Client: A tyrosine on one of the target's helices sits at the heart of this site. The target is an archaeal dITP/XTP pyrophosphatase: MRFVLVTTNKGKVEEFSEIFTEYGFNFRVEPMATPELQENDLKKIARYSVFYAYKVLREPVLVEDAGLFIKALNGFPGPYSSYVYKTIGVNGILKLMEGVRERKARFESALAFYSPLTELKIFTGIAEGRISEKSKGSKGFGFDPIFIPNGSDKTFAEMDLEEKNLFSHRAKAAKKFAEWLKTLKDLPPIYQD

The starting design is a 63-residue minibinder: MKLSPEEARELLVKFMKKHRELEAKGRYNNPENGEFLKQLTKVFAKASGMTVEEVEEIIREER

Computed backbone of the complex, before any changes:
Amino acid sequence: MRFVLVTTNKGKVEEFSEIFTEYGFNFRVEPMATPELQENDLKKIARYSVFYAYKVLREPVLVEDAGLFIKALNGFPGPYSSYVYKTIGVNGILKLMEGVRERKARFESALAFYSPLTELKIFTGIAEGRISEKSKGSKGFGFDPIFIPNGSDKTFAEMDLEEKNLFSHRAKAAKKFAEWLKTLKDLPPIYQD
Amino acid sequence: MKLSPEEARELLVKFMKKHRELEAKGRYNNPENGEFLKQLTKVFAKASGMTVEEVEEIIREER
């Protein structure tokens, strides 16, 4: 099945493309903005965005909403991670976390797919980890320089794309989607068109 | 060391400037009633030692 990845974020494009090309999927990227819904649930935001994207494009569409959830900050920035990054940045989060002993955090991805044939499908991925004491690395995007996933001593920004995809919330969600999409190739052609 | 009240004000002013820009473009709901602003207020109060009311006043002044 051919689909459209709808995002303006080049880092997301790189991460999804690394995984989807390994699966041999036929897809294109549409750099279209979707409305930024004020909501605390990533799945609800992704659901809204995917229906919006479908109504505009009239093609099978895939959208993602993701965020960094910091335990000591009661989940902040959460669904507002892109917004907080653009305003106070990595340094702002580190200042809020200065002297804080509880460093537990997670990245979460909600990946929503819609077509009339399949209806809405949502896939989630979570990377548990911690907030570093200082910014490290220059790869990736967003809060990658301050997030250390469980199972590693490196921030996401110290990892190349292949290494990040072993740990990341986005890769986990993308692989669930990819495995599900493969099952559709086994359906009769009437369900695939 | 925690965030000084002056550092907190600087970050809040920077945040509110960008927030107004995004709101003017219709990208976000009204911040006065948003759950996001409630969360932001609590986070900054805890980090700076300011009261919630003091942080709310800064946000109101910078609208």
């Amino acid at each position: 099945m051919r689909f459209v990845l709808v995002t303006t974020n080049k880092g997301k494009v790189e991460e999804f493309s690394e995984i989807f090309t390994e699966y041999g999927f036929n897809f294109r990227v549409e750099p279209m903005a979707t409305p930024e819904l004020q909501e605390n649930d990533l799945k609800k935001i992704a659901r809204y965005s995917v229906f919006y994207a479908y109504k505009v494009l009239r093609e099978p569409v895939l959208v993602e909403d993701a965020g960094l959830f910091i335990k000591a900050l009661n989940g902040f920035p959460g669904p507002y991670s892109s917004y907080v990054y653009k305003t106070i940045g990595v340094n702002g989060i580190l200042k809020l976390m200065e002297g804080v002993r509880e460093r537990k955090a997670r990245f979460e991805s909600a990946l929503a797919f819609y077509s009339p044939l399949t209806e809405l499908k949502i896939f989630t991925g979570i990377a548990e980890g911690r907030i570093s004491e200082k910014s490290k690395g220059s790869k990736g995007f967003g809060f990658d320089p301050i997030f250390i996933p469980n199972g590693s001593d490196k921030t996401f920004a110290e990892m190349d794309l292949e290494e990040k995809n072993l740990f990341s919330h986005r890769a986990k969600a993308a692989k669930k989607f990819a495995e599900w999409l493969k099952t559709l190739k086994d359906l009769p052609p009437i369900y695939q068109d | 060391m925690k965030l000084s009240p002056e550092e907190a004000r600087e970050l809040l002013v920077k945040f509110m400037k960008k927030h107004r820009e995004l709101e003017a473009k219709g990208r976000y709901n009204n911040p006065e009633n948003g759950e996001f602003l409630k969360q932001l207020t609590k986070v900054f109060a805890k980090a700076s030692g300011m009261t919630v009311e003091e942080v709310e006043e800064i946000i109101r002044e910078e609208r």

How do they meet?

Consultant: That tyrosine, target Tyr83, is surrounded by binder Phe15, His19 and Leu22 from helix 1, Tyr28 from the connecting loop and Phe36 from helix 2. Helix 2 also covers target Phe76 and Leu96. All structures and effects here come from comparing computed models, with nothing measured.

Client: Suppose I say that Lys14His, in helix 1, would impair recognition of the target. True?

Consultant: Not true; predicted recognition stays about steady. The lysine only grazes target Thr87 and Ile88, while histidine hydrogen-bonds to the Thr87 backbone. A peripheral bond may do little more than replace one to water. The starting design remains our baseline.

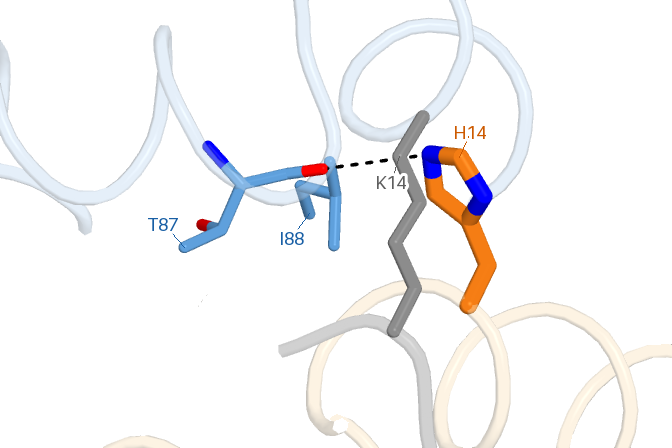
Lys14His beside target Thr87 and Ile88, with the old side chain gray, the new one orange and target residues blue. Dashes in these pictures mark polar contacts in a single prediction; the discussion ignores those that don't recur across predictions.

Client: True or false: Leu11Glu, Tyr28Leu and Glu35Tyr together would favor binding.

Consultant: False; they are predicted to disfavor it. In the baseline, binder Leu11 lies against target Ile88, Gly92 and Lys95, binder Tyr28 hydrogen-bonds to target Glu36 and touches Tyr83, and binder Glu35 skims target Gln38. The variant cannot be placed reliably, so its contacts are unknown. Burying a charge or losing the tyrosine could each be costly, but neither is tested alone. The baseline stands.

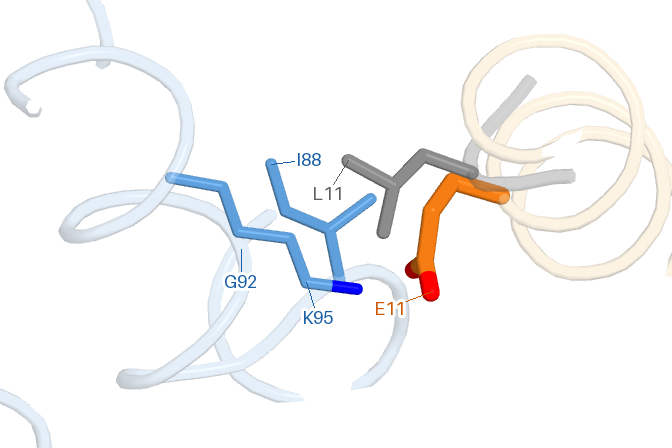
Leu11Glu with target Ile88, Gly92 and Lys95.

Client: Does the Lys2Tyr variant, altered near the N-terminus, retain less affinity than the baseline?

Consultant: No, its predicted affinity is about the same. Lysine hardly reaches target Glu98, whereas the ring rests against both Glu98 and Gly99. Extra contact with this outlying loop seems to be worth little, and the binder keeps Lys2.

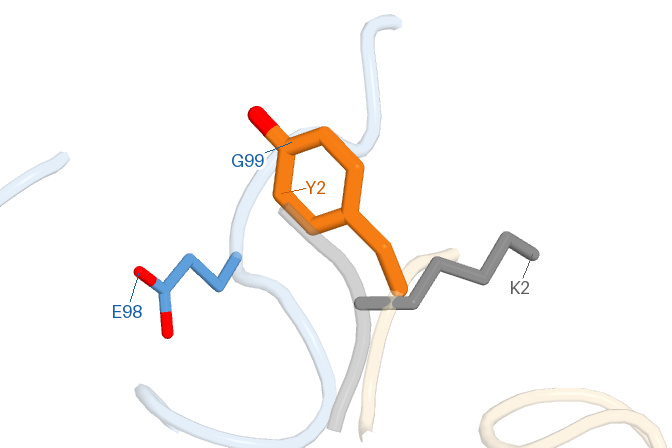
Lys2Tyr near target Glu98 and Gly99.

Client: Would Val43Met, in helix 2, count as an affinity-maturing mutation?

Consultant: No, it erodes predicted affinity. Valine sits against hydrophobic target Phe76 and Leu96, and with methionine no trustworthy binding arrangement emerges. Both side chains are nonpolar, so the difficulty may be methionine's length or shape. Valine stays.

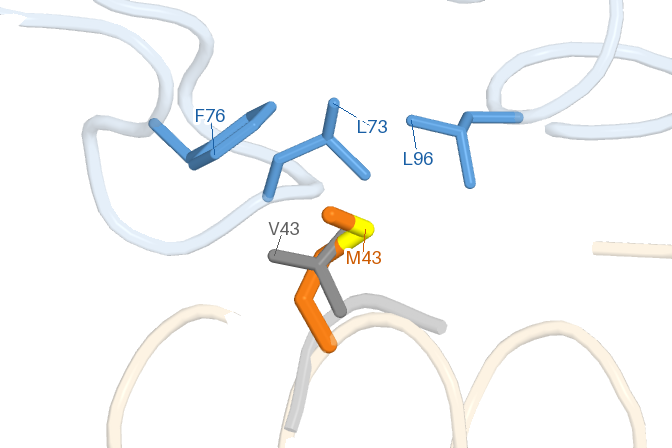
Val43Met with target Leu73, Phe76 and Leu96.

Client: Glu7Asp, in helix 1, would impair recognition. Is that true?

Consultant: Not true; recognition is predicted to improve. Glutamate forms a salt bridge with target Lys95, while the shorter aspartate has no lasting target contact. Elsewhere, binder Tyr28 gains packing and a hydrogen bond with target Lys86, and binder Gln39 eases away from target Phe76. The binder may settle a little differently, though the local contacts don't explain the gain. Asp7 joins the baseline.

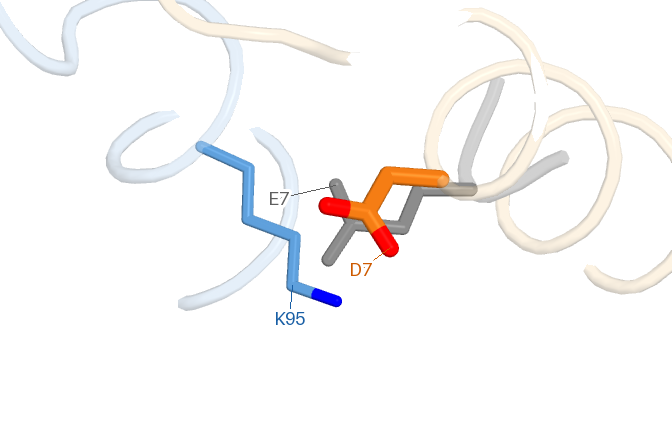
Glu7Asp and target Lys95.

Client: True or false: the loop mutations Arg27Glu and Asn33Asp would favor binding over this baseline.

Consultant: False; modelled binding is essentially unaffected. Binder position 27 has no consistent partner either way, and Asp33 touches target Gln38 more lightly than asparagine does. Binder Lys2 loses the contacts it has in this baseline with target Glu98 and Gly99, and binder Tyr28 loses its bond to target Lys86, so these seem dispensable here. Neither mutation is kept.

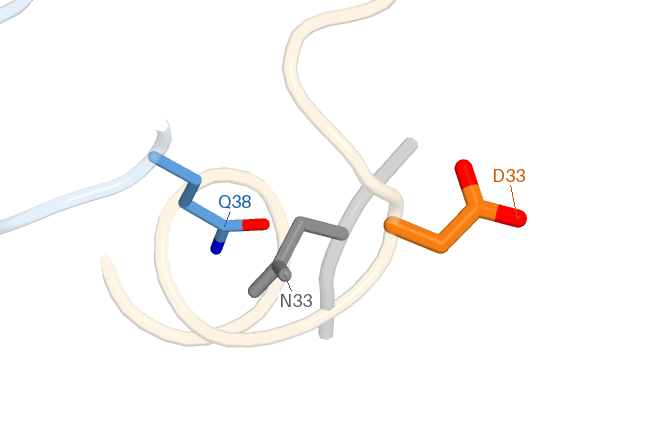
Asn33Asp beside target Gln38.

Client: Does the Leu22Trp variant retain less affinity?

Consultant: Yes, it is expected to retain less. Leucine leans from helix 1 onto target Tyr83. Tryptophan reaches target Glu36 as well, but the binder shifts, bringing its Glu32 near the like-charged target Glu39. Binder Gln39 regains target Phe76, while binder Lys2 loses its packing and Tyr28 its bond to target Lys86. The bulky ring probably doesn't fit the original arrangement, and leucine is retained.

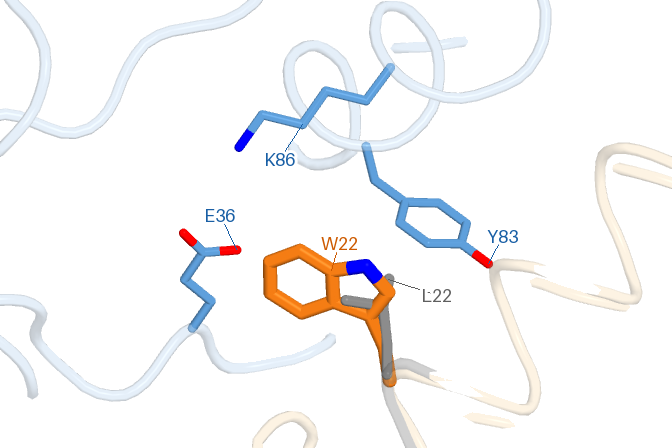
Leu22Trp with target Glu36, Tyr83 and Lys86, the old binder laid onto the new pose.

Client: Would Lys2Gly with Val43Ile mature affinity?

Consultant: No, computed affinity falls. Glycine trades the lysine's packing against target Glu98 and Gly99 for a bond between its own backbone and that of Glu98. Isoleucine meets target Leu73, Phe76 and Leu96, just as valine does, but binder Tyr28 parts from target Lys86. Crowding at position 43 would fit the methionine result, though the glycine could also be responsible. Both are dropped.

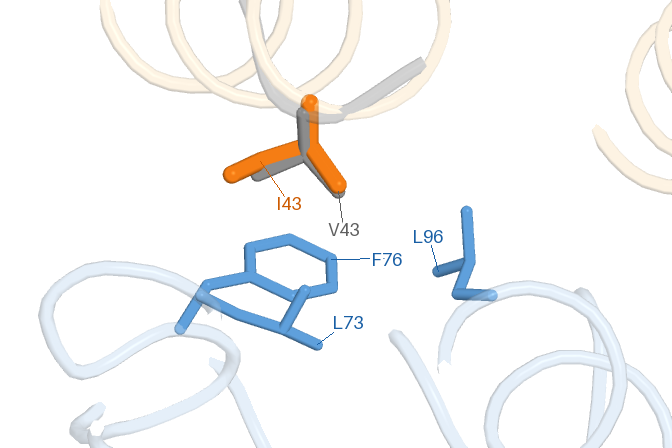
Val43Ile against target Leu73, Phe76 and Leu96.

Client: Asp7Glu, combined with Gln39Arg and Lys46Asp in helix 2, would impair recognition. True?

Consultant: True, according to the prediction. The restored glutamate only brushes target Lys95, without its earlier salt bridge. Arginine exchanges glutamine's faint contacts with target Phe76 and Tyr80 for faint ones with Asn74, Gly75 and Phe76. Binder Asp46 gives up the lysine's slight touch on target Ala72. Such marginal contacts identify no culprit, and the baseline is unchanged.

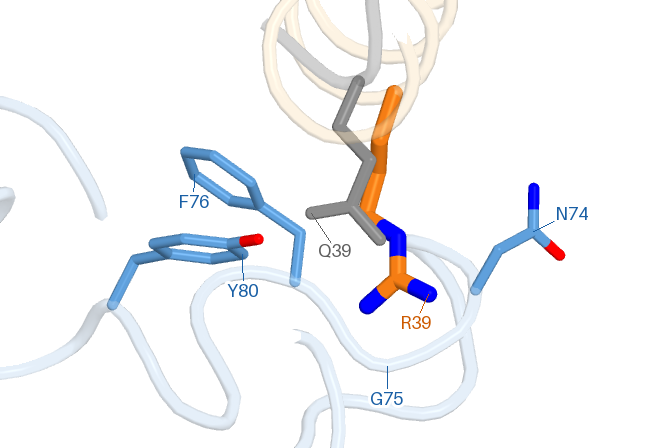
Gln39Arg near target Asn74, Gly75, Phe76 and Tyr80.

Client: True or false: Lys18Asn, Pro31Met and Phe36Met together would favor binding.

Consultant: True, and the predicted gain is large. On helix 1, Asn18 keeps the lysine's contact with target Thr87 and adds a hydrogen bond to its backbone. In the loop, proline touches only target Tyr83, whereas Met31 spreads across target Glu36, Gln38, Tyr80 and Tyr83. Binder Met36 still meets both tyrosines, loses target Val84 and bonds through its backbone to target Gln38.

Around them, binder Arg27 forms a salt bridge with target Glu36, binder Leu22 reaches target Lys86, and the backbone of binder Glu35 bonds to target Gln38. Replacing rigid proline may let the loop fit more closely, but no mutation is isolated. All three enter the baseline.

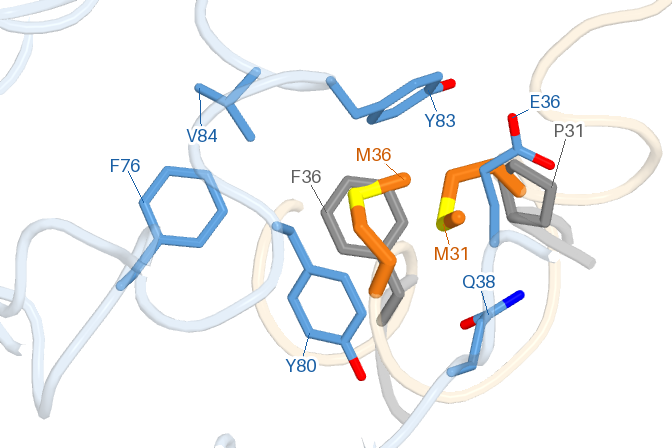
Phe36Met and Pro31Met among target Glu36, Gln38, Phe76, Tyr80, Tyr83 and Val84.

Client: Does the Asn33Phe variant hold less affinity than that?

Consultant: Yes, far less in the prediction. Binder Asn33 bonds through its backbone to target Gln38, whereas phenylalanine goes to target Tyr83. The binder loop also loses Arg27's salt bridge, Tyr28's bond to target Ser82 and Asn30's backbone bond to target Gln38, and its Glu32 comes up against the negative target Glu36. The ring apparently pulls the loop out of its polar network. Asparagine stays.

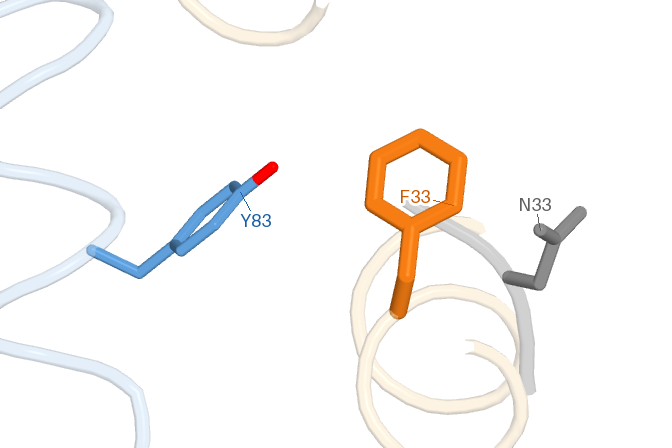
Asn33Phe beside target Tyr83.

Client: Would Leu22Val be an affinity-maturing change?

Consultant: No, it sharply erodes modelled affinity. Leucine spans target Tyr83 and Lys86, but the shorter valine reaches only Tyr83. Binder Tyr28 loses its bonds to target Ser82 and Lys86, and binder Met31 leaves target Tyr80. This suggests that leucine also braces the neighboring loop, and it remains in place.

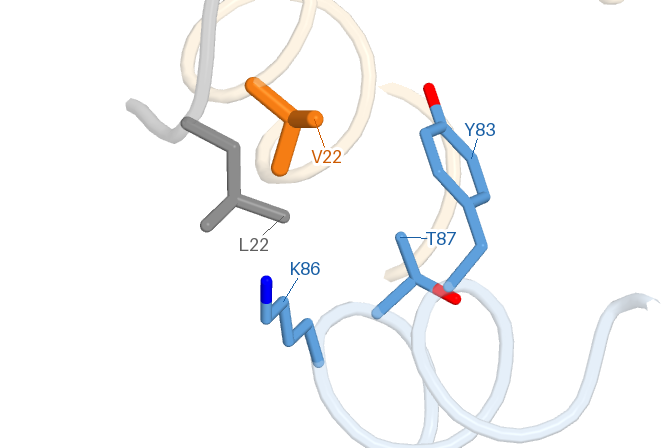
Leu22Val with target Tyr83, Lys86 and Thr87.

Client: Suppose I claim that Glu32Phe, in the loop, would impair recognition. True?

Consultant: Not true; computed recognition holds roughly steady. Either side chain merely skims target Tyr83, which probably explains why such a large chemical change matters so little. The baseline keeps glutamate.

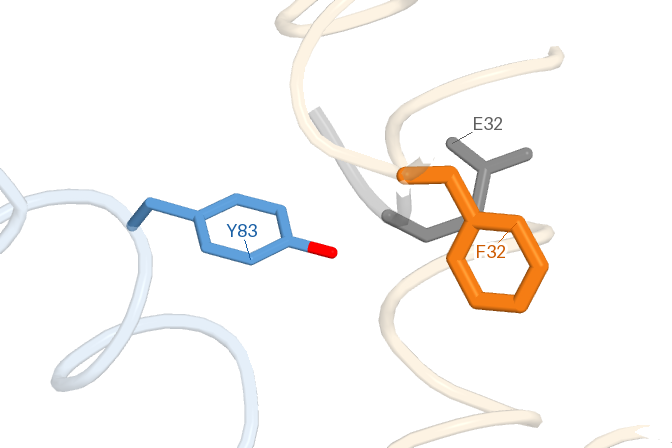
Glu32Phe near target Tyr83.

Client: True or false: Leu22Asn would favor binding.

Consultant: False; it is predicted to disfavor binding strongly. Asparagine is close to leucine in size but polar, and it gives up target Tyr83 while scarcely touching Lys86. Binder Arg27's salt bridge goes too, as does binder Met31's contact with target Tyr80. Taken with tryptophan and valine, this implies that the position needs both leucine's shape and its nonpolar surface. The baseline holds.

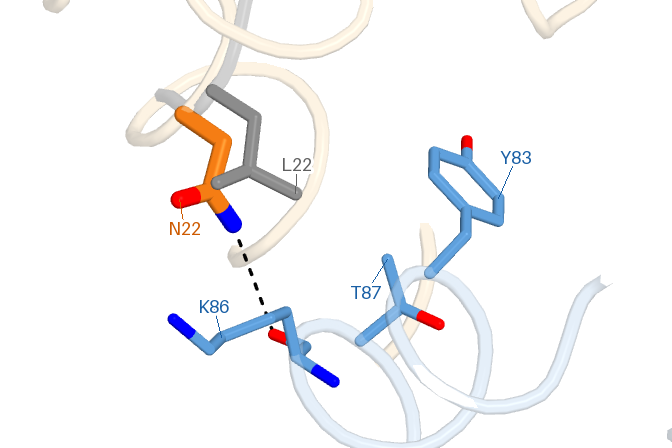
Leu22Asn with target Tyr83, Lys86 and Thr87.

Client: Does a variant with Lys14Phe and Met36Phe retain less affinity?

Consultant: No, it is predicted to hold more. Binder Phe14, like the lysine, only grazes target Thr87 and Ile88. The restored Phe36 keeps methionine's contacts with target Gln38, Tyr80 and Tyr83 and adds Phe76 and Val84. A backbone bond to target Gln38 also passes from binder Asn30 to Met31. A ring plausibly fills this aromatic hollow better, so the earlier gain may have come despite Phe36Met, although Phe14 could contribute here. Both mutations are carried forward.

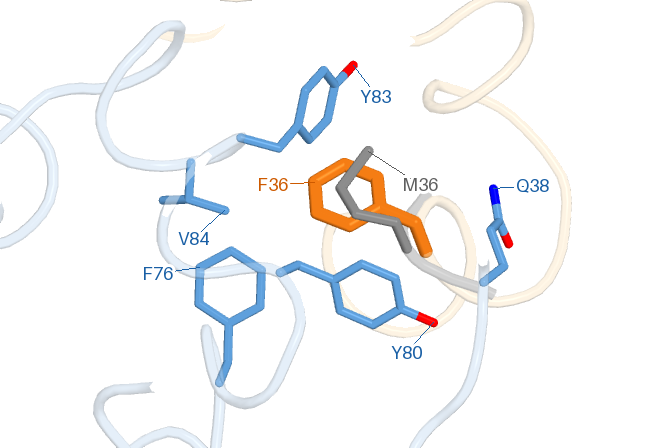
Met36Phe among target Gln38, Phe76, Tyr80, Tyr83 and Val84.

Client: Would Phe36Tyr with Ala47Gln, both in helix 2, mature affinity?

Consultant: No, expected affinity drops steeply. Tyrosine keeps the ring's packing partners but loses the backbone bond to target Gln38, as do binder Met31 and Asn33; Met31 also leaves target Glu36. Where alanine hardly meets target Leu96, glutamine bonds to its backbone and lies against it and Leu73. Binder Leu3 also gains target Lys95, and binder Lys46 bonds to the backbone of target Ala72. The added hydroxyl may unsettle the loop at a cost these gains cannot repay, but the mutations aren't separated. Neither is kept.

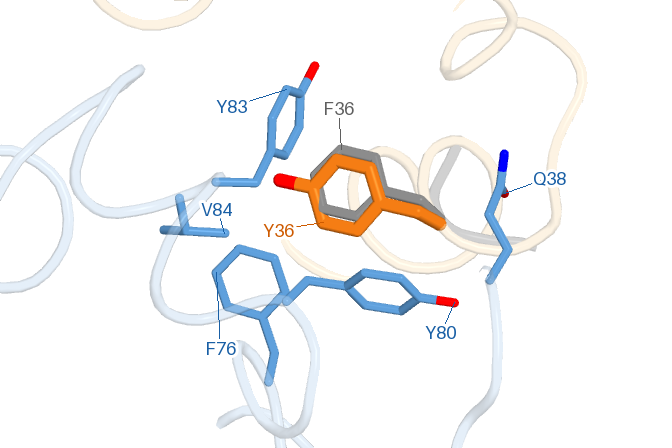
Phe36Tyr among target Gln38, Phe76, Tyr80, Tyr83 and Val84.

Client: Which design comes out best overall?

Consultant: The one carrying Glu7Asp, Lys14Phe, Lys18Asn and Pro31Met, with a confidently modelled interface and far better predicted binding than the start: MKLSPEDARELLVFFMKNHRELEAKGRYNNMENGEFLKQLTKVFAKASGMTVEEVEEIIREER

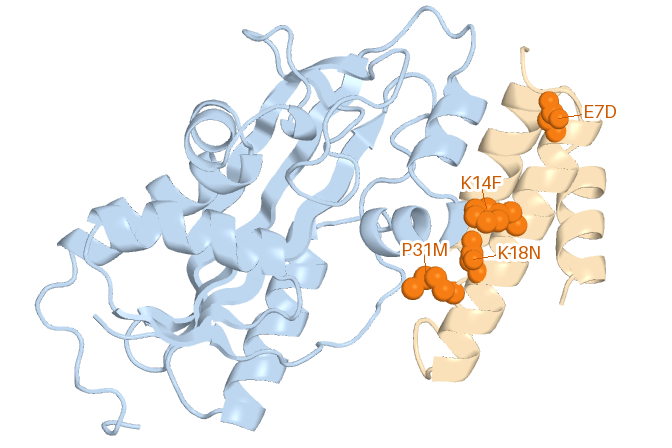
The final complex, with the target pale blue, the binder pale orange and side chains that differ from the start as orange spheres.

Client: So what does this target want from a binder?

Consultant: The predictions favor enclosing target Tyr83 with nonpolar and aromatic side chains: binder Phe15, Leu22, Tyr28, Met31 and Phe36, with His19 supplying a hydrogen bond. Leucine at 22 beats the larger, smaller and polar replacements tried. Binder Leu11, Leu40, a compact Val43 and Phe44 cover the hydrophobic surface formed by target Leu73, Phe76, Ile88 and Leu96.

They also favor a precise polar network. The binder's loop and the start of helix 2 offer backbone bonds to target Gln38, binder Arg27 pairs with target Glu36, binder Tyr28 bonds to target Ser82 and Lys86, and binder Asn18 meets the backbone of target Thr87. At binder position 7, aspartate is preferred to glutamate, for unclear reasons.

The models argue against phenylalanine at binder position 33 and methionine at 43. Less certainly, since they come with other mutations, they argue against a charge at 11, leucine at 28, tyrosine at 36 and isoleucine at 43. Added contacts at the edge bring little predicted benefit, so protect the fit around target Tyr83 and Gln38 first.